# A nanobody against Entamoeba peptidyl-tRNA hydrolase

A glycine, in a loop just past the end of a helix, was the most distinctive residue of this site on Entamoeba peptidyl-tRNA hydrolase. Having no side chain, it left its backbone open to the binder, a 124-residue nanobody. All structures and changes in binding described here were computed, and none was measured at the bench.

Target sequence: MEYKMVLCVRNDIPMSIGKKCSQCAHAAIGCFQKAMEISPECIIEWENQGAKKVVVKIEDVKEFEVMKQTYEELGILYYEVVDAGRTEINPGTITVLGVGPGPTVLIDVVTGDKHLL

Starting nanobody: QVQLVESGGGLVQAGGSLRLSCAASGRTDIINITGWFRQAPGKEREFVAAIYLLGGSTYYADSVKGRFTISRDNAKNTVYLQMNSLKPEDTAVYYCAASLGIINVGKEKIYQYWGQGTQVTVSS

Predicted structure:
Amino acid sequence: MEYKMVLCVRNDIPMSIGKKCSQCAHAAIGCFQKAMEISPECIIEWENQGAKKVVVKIEDVKEFEVMKQTYEELGILYYEVVDAGRTEINPGTITVLGVGPGPTVLIDVVTGDKHLL
Amino acid sequence: QVQLVESGGGLVQAGGSLRLSCAASGRTDIINITGWFRQAPGKEREFVAAIYLLGGSTYYADSVKGRFTISRDNAKNTVYLQMNSLKPEDTAVYYCAASLGIINVGKEKIYQYWGQGTQVTVSS
């Protein structure tokens, strides 16, 4: 069964390319650490397949609430990146939702119609 | 694409033991979690126990901790629920369920495949 991680980046707020990259890194690390606590075997399988990561764009923070609720119901882990306000944007801003790693078939229920960044 | 068949239910006296089996067939390679749920007459279905098939981690409802043990035999595609020190309040239809998910093992919604159930009756 194919596994992947999806990093859902806010495209409706001002972030430089470097900021988007660093926020995606936070999301990937957060997802990894959470998955290691819950199911290390999921990490092993994902890494054996090449640790696939896909970055998509989100145009409205309200999409994150729908995504989180759906992933709770599907049993898919996620991790929110909240900016600390040390850079370009206001403190407390949700910048990236990391999803997975997990089964592609479940992750795509929500992210399958999102556009690549 | 996954079929689950429970077996091992029956009538037992309070304080007794019973072992339930859940045999999986079809595309069993997609299952990450197998769980047991139960439903007493007039009540909502409730979580009992779950096991992660790859790592073997187990989870239990508070009402069954220390009395029930969930285990697996991956070679046989079978999950077991050993029920000891049974009480009349354990009387229910017991359902085996399977999930492709990774988290929220106690929530019915994450389970995509369900067995037909097996009756467990504990007499006082």

Residues were numbered sequentially along each chain, without an antibody numbering scheme. The glycine was the target's G75, and it formed backbone hydrogen bonds with I102 and I103 of the binder's CDR3. Other CDR3 residues met the target's E72, E73, L74 and L106. CDR1 reached the target's M1 and Y3, and CDR2 reached its E41. Each step mutated the working design, the best one found up to that point, and was compared with it.

## CDR3 around the target's glycine loop

The binder bearing L100→N was predicted to underperform the working design, still the starting sequence, by a wide margin. L100 of CDR3 had rested against the target's L106, but with asparagine the complex could not be modelled reliably. An amide is costly to bury without hydrogen-bond partners, so it probably made a poor neighbour for a leucine. The mutation was dropped.

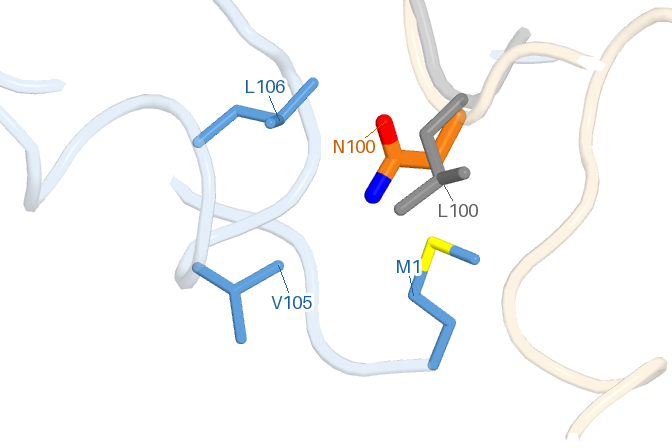
L100→N near the target's M1, V105 and L106, with the old side chain in gray, the new one in orange and target residues in blue. Throughout, dashed lines are the polar contacts of just the one model drawn; the text goes by what most predictions agree on, which may be fewer bonds.

What I103→Y produced was much weaker predicted binding. The binder's I103 had nestled among the target's I38, G75, I76 and L77 while its backbone bonded to G75. The tyrosine variant had no dependable binding geometry and was not kept. A long, rigid ring tipped with a hydroxyl may have been too much for this closely surrounded position.

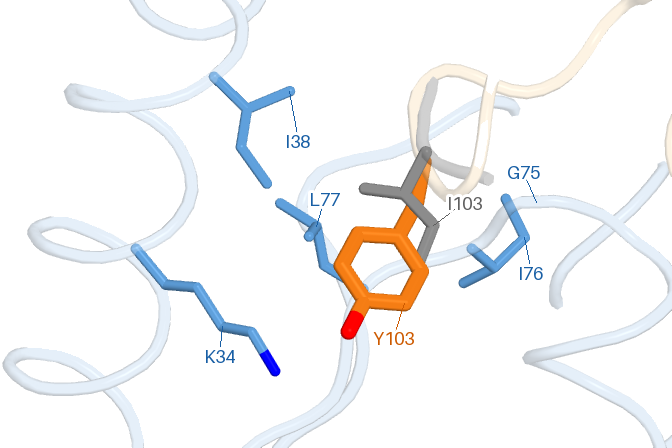
I103→Y with the target's K34, I38, G75, I76 and L77.

The G101→N variant was predicted to bind the target far worse. The binder's G101 had only grazed the target's L74, G75 and L106, and its replacement left the binder's placement uncertain. Asparagine may have crowded the narrow gap there or disturbed the neighbouring backbone bonds. Glycine stayed.

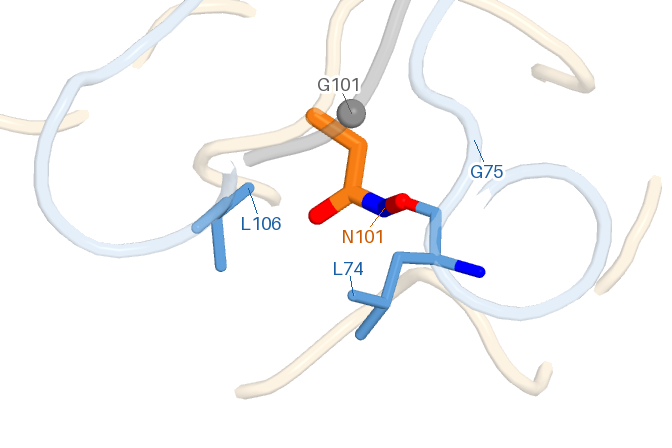
G101→N beside the target's L74, G75 and L106.

## The CDR2 edge and the nonpolar contacts of CDR3

Under Y59→H, the predicted affinity of the binder moved upward. Y59 of CDR2 had just brushed the target's I38, and the smaller, more polar histidine made no consistent contact with the target. The contacts therefore did not explain the gain. H59 was carried forward in the working design.

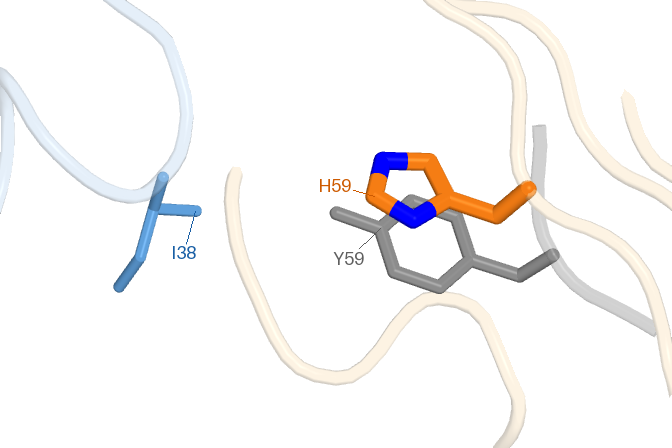
Y59→H and the target's I38.

As a result of L100→I, predicted affinity toward the target was lost. Leucine had lain against the target's L106, whereas isoleucine met both L106 and M1, and the backbone of the binder's G55 gained a hydrogen bond to the target's E41. Isoleucine kept the position nonpolar while moving the branch closer to the backbone. The added contacts gave no reason for the decline, and the working design retained leucine.

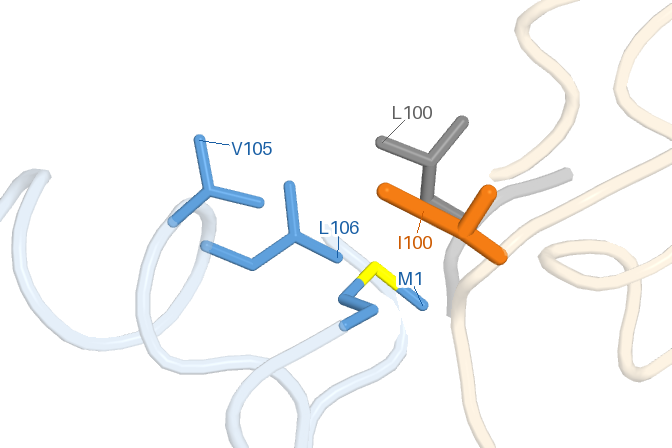
L100→I with the target's M1, V105 and L106.

The binder bearing I102→L underperformed the working design in the prediction. In that design, I102 of CDR3 pressed against the target's C42 and P103. Leucine preserved the C42 contact and the backbone bond to the target's G75 but lost P103. Since the two side chains are isomers, shape seemed to matter here beyond hydrophobicity alone. The mutation was set aside.

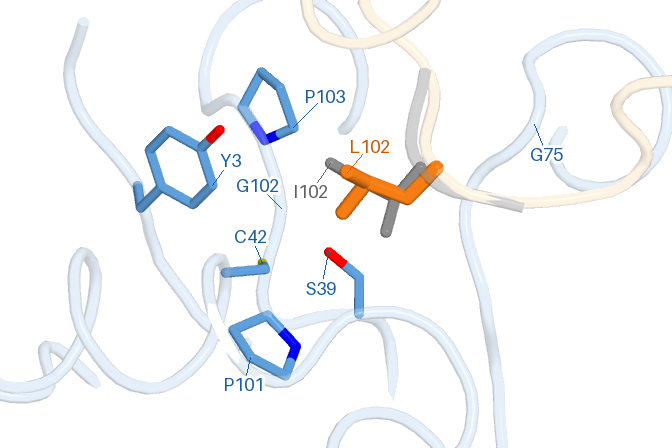
I102→L among the target's C42, G75 and P103.

What I110→Y produced was a steep fall in predicted binding. I110, further along CDR3, had covered the target's L74 and G75, and with tyrosine no trustworthy complex emerged. A compact aliphatic group plausibly sat against this stretch better than a larger, partly polar ring could. Isoleucine remained.

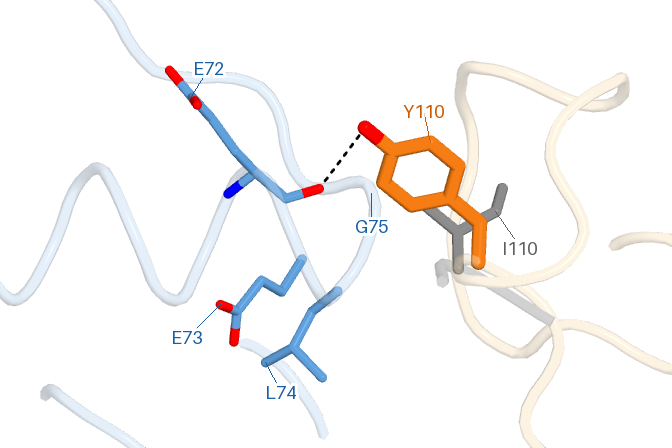
I110→Y next to the target's E72, E73, L74 and G75.

The I102→W variant was computed to bind the target far worse. Isoleucine had fitted against the target's C42 and P103, with its backbone held to G75, but the tryptophan variant could not be placed with any certainty. The indole was probably too bulky to let the two backbones approach. This variant was also discarded.

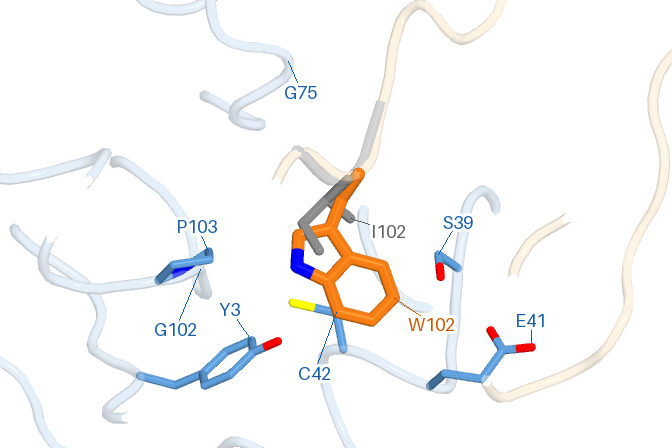
I102→W with the target's Y3, S39, C42, G75 and P103.

Under G101→S, predicted affinity stayed about where it was. Where glycine had made only glancing contact, serine formed a hydrogen bond to the backbone of the target's L74 and leaned on G75. Meanwhile, the binder's L100 lost its hold on the target's L106, so the gain and loss may have cancelled. The position evidently had room for a small side chain, though asparagine had not been tolerated. With no advantage from serine, the working design kept glycine.

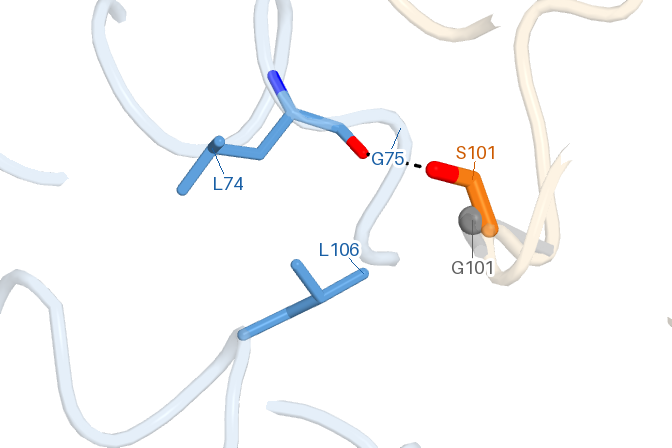
G101→S beside the target's L74, G75 and L106.

## CDR1 and the middle of CDR3

As a result of N32→D, a great deal of predicted affinity was lost. N32 of CDR1 had formed a hydrogen bond with the target's Y3, and the aspartate variant gave no reliable arrangement on the target. The two side chains are nearly the same shape, but aspartate carries a negative charge and cannot donate a hydrogen bond. Either difference could have been responsible. Asparagine was retained.

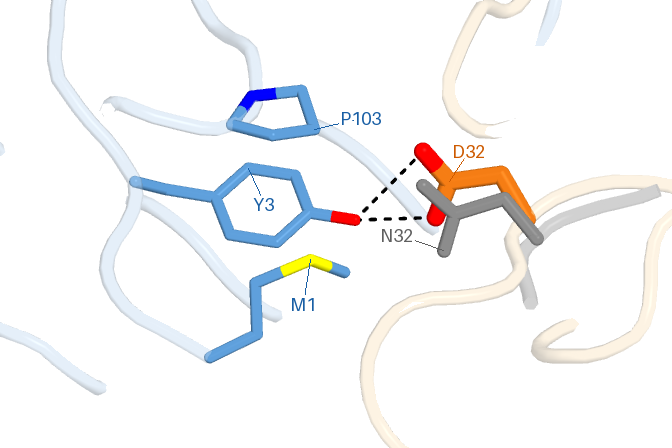
N32→D near the target's M1, Y3 and P103.

The binder bearing I102→A/K107→V was predicted to fall far short of the working design. In CDR3, I102 had engaged the target's C42, P103 and G75, while K107 had only skimmed E72. The double mutant's position on the target was too uncertain to read new contacts. Alanine would have removed most of a nonpolar contact, and valine a positive charge near a glutamate. Because neither mutation was tried alone, the loss could not be assigned to one of them, and neither was kept.

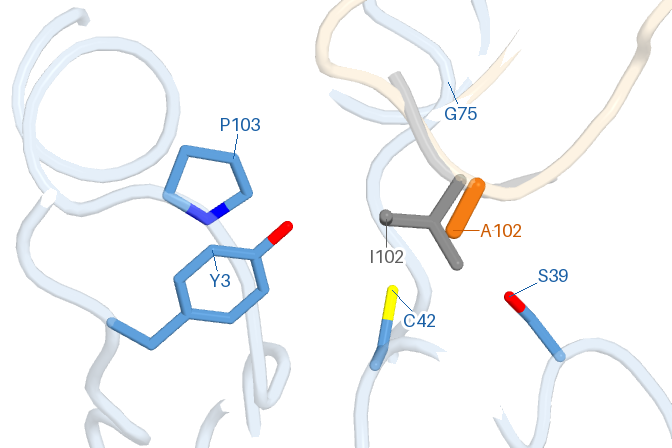
I102→A with the target's Y3, S39, C42, G75 and P103.

What I103→F produced was weaker predicted binding, though the drop was smaller than with tyrosine. Like isoleucine, phenylalanine touched the target's I38, G75 and L77 and kept the backbone bond to G75. It reached out to the target's K34 but gave up I76. The ring seemed to fit less well than a compact side chain, and the comparison suggested that tyrosine's hydroxyl had added a further penalty. The working design was unchanged.

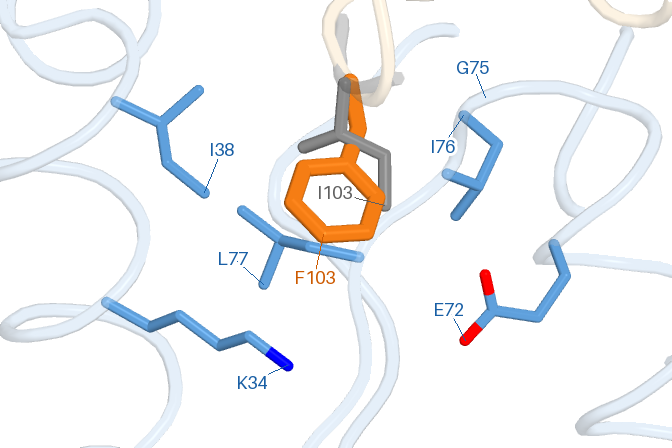
I103→F among the target's K34, I38, G75, I76 and L77.

## The surface from the target's E72 to L106

The I103→Y/N104→Y variant was predicted to bind the target far worse. The binder's I103 had sat against the target's I38 and G75 to L77, and N104 had hydrogen-bonded to both the side chain and the backbone of the target's E72. With the paired tyrosines, no credible complex was obtained. I103→Y had already caused a large loss alone, so this step said little about tyrosine at 104. Both mutations were left behind.

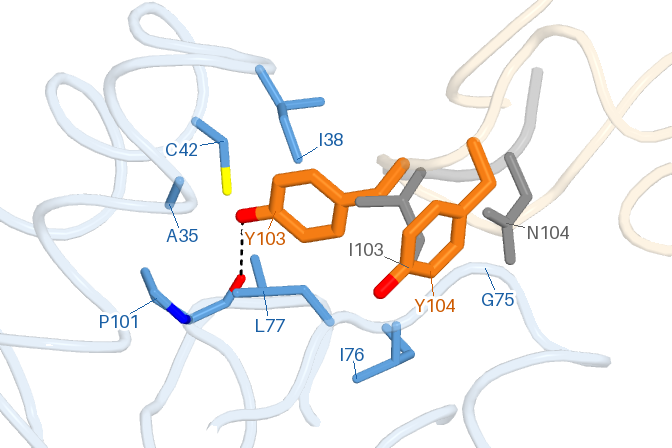
I103→Y/N104→Y with the target's I38, C42, G75, I76 and L77.

Under N104→K, predicted affinity moved sharply downward. Lysine might have seemed a natural partner for the target's E72, yet the binder no longer settled into a dependable position. Asparagine's short amide had bonded to the glutamate's side chain and backbone together, an arrangement that a long, flexible lysine probably could not reproduce. Complementary charge was apparently not enough, and N104 stayed.

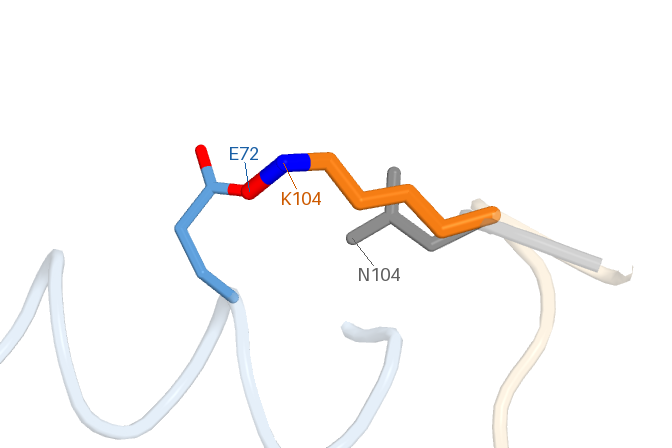
N104→K and the target's E72.

As a result of I103→T, predicted affinity toward the target was gained. Threonine kept isoleucine's contacts with the target's I38, G75, I76 and L77, including the backbone bond to G75. The unchanged contacts did not account for the improvement by themselves. Both residues branch at the beta carbon, and the smaller threonine may have sat more easily in a space that had disfavoured phenylalanine and tyrosine. T103 joined H59 in the working design.

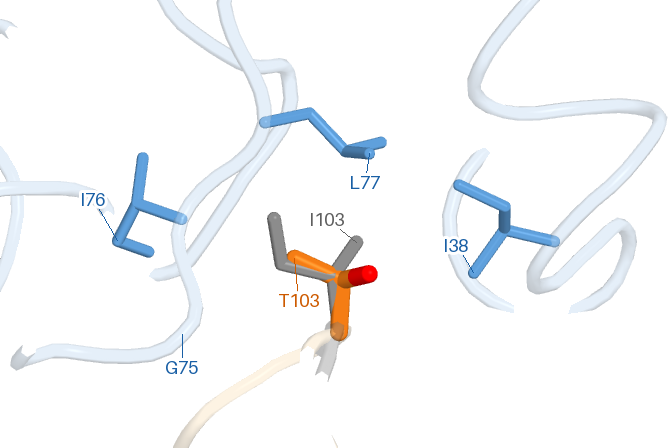
I103→T among the target's I38, G75, I76 and L77.

The binder bearing L53→M/L100→I outperformed the working design in the prediction. Position 53 of CDR2 made no lasting contact with the target as either leucine or methionine. L100 by this point only brushed the target's M1, P103, V105 and L106, whereas isoleucine sat firmly against M1 and L106. That closer fit might have helped, but L100→I had made the same contacts earlier and lowered predicted binding. Since T103 and M53 were now also present, the gain could not be credited to either new mutation alone. Both were carried forward.

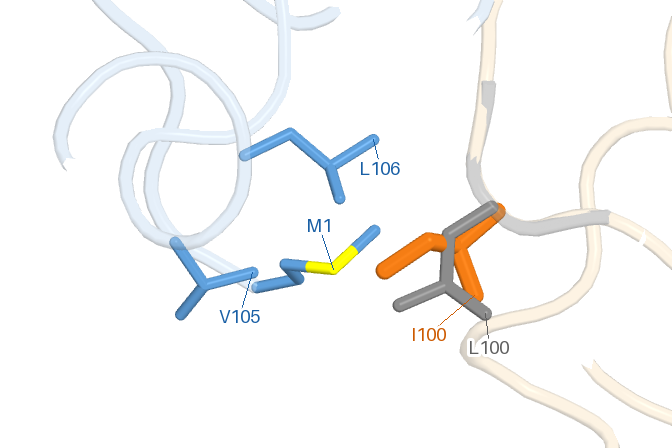
L100→I beside the target's M1, V105 and L106.

## The complex as a whole

The best design carried L53→M/Y59→H/L100→I/I103→T. Its interface was modelled with confidence, and it was predicted to bind far better than the starting nanobody.

Final nanobody: QVQLVESGGGLVQAGGSLRLSCAASGRTDIINITGWFRQAPGKEREFVAAIYMLGGSTHYADSVKGRFTISRDNAKNTVYLQMNSLKPEDTAVYYCAASIGITNVGKEKIYQYWGQGTQVTVSS

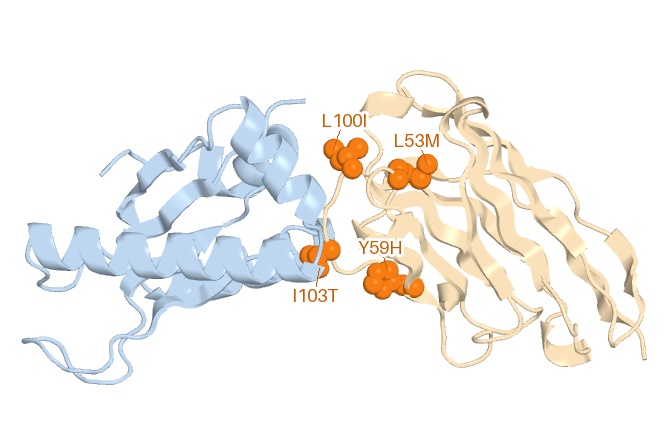
The whole final complex, with the target in pale blue, the binder in pale orange and the side chains that differ from the start as orange spheres.

The predictions favoured a binder that laid the backbone of CDR3 positions 102 and 103 against the target's G75 and surrounded it with compact side chains. Isoleucine suited 102, against the target's C42 and P103, and 110, over L74 and G75. Threonine was the best residue tried at 103, and glycine or serine served at 101. Position 100 favoured an aliphatic group facing the target's L106, with the choice between leucine and isoleucine apparently depending on the rest of the binder.

At the polar contacts, the predictions favoured asparagine at binder position 32 for the target's Y3 and at 104 for its E72. Histidine was preferred to tyrosine at 59 despite making no regular contact. The final model also had the binder's K109 in a salt bridge with the target's E73, and its I30, Y52 and L54 against the target's M1, S39 and E41 respectively, although no step tested these positions. The substitutions to avoid, on these predictions, were aromatic rings at 102, 103 and 110, leucine at 102, asparagine at 100 or 101, and charged replacements such as aspartate at 32 or lysine at 104.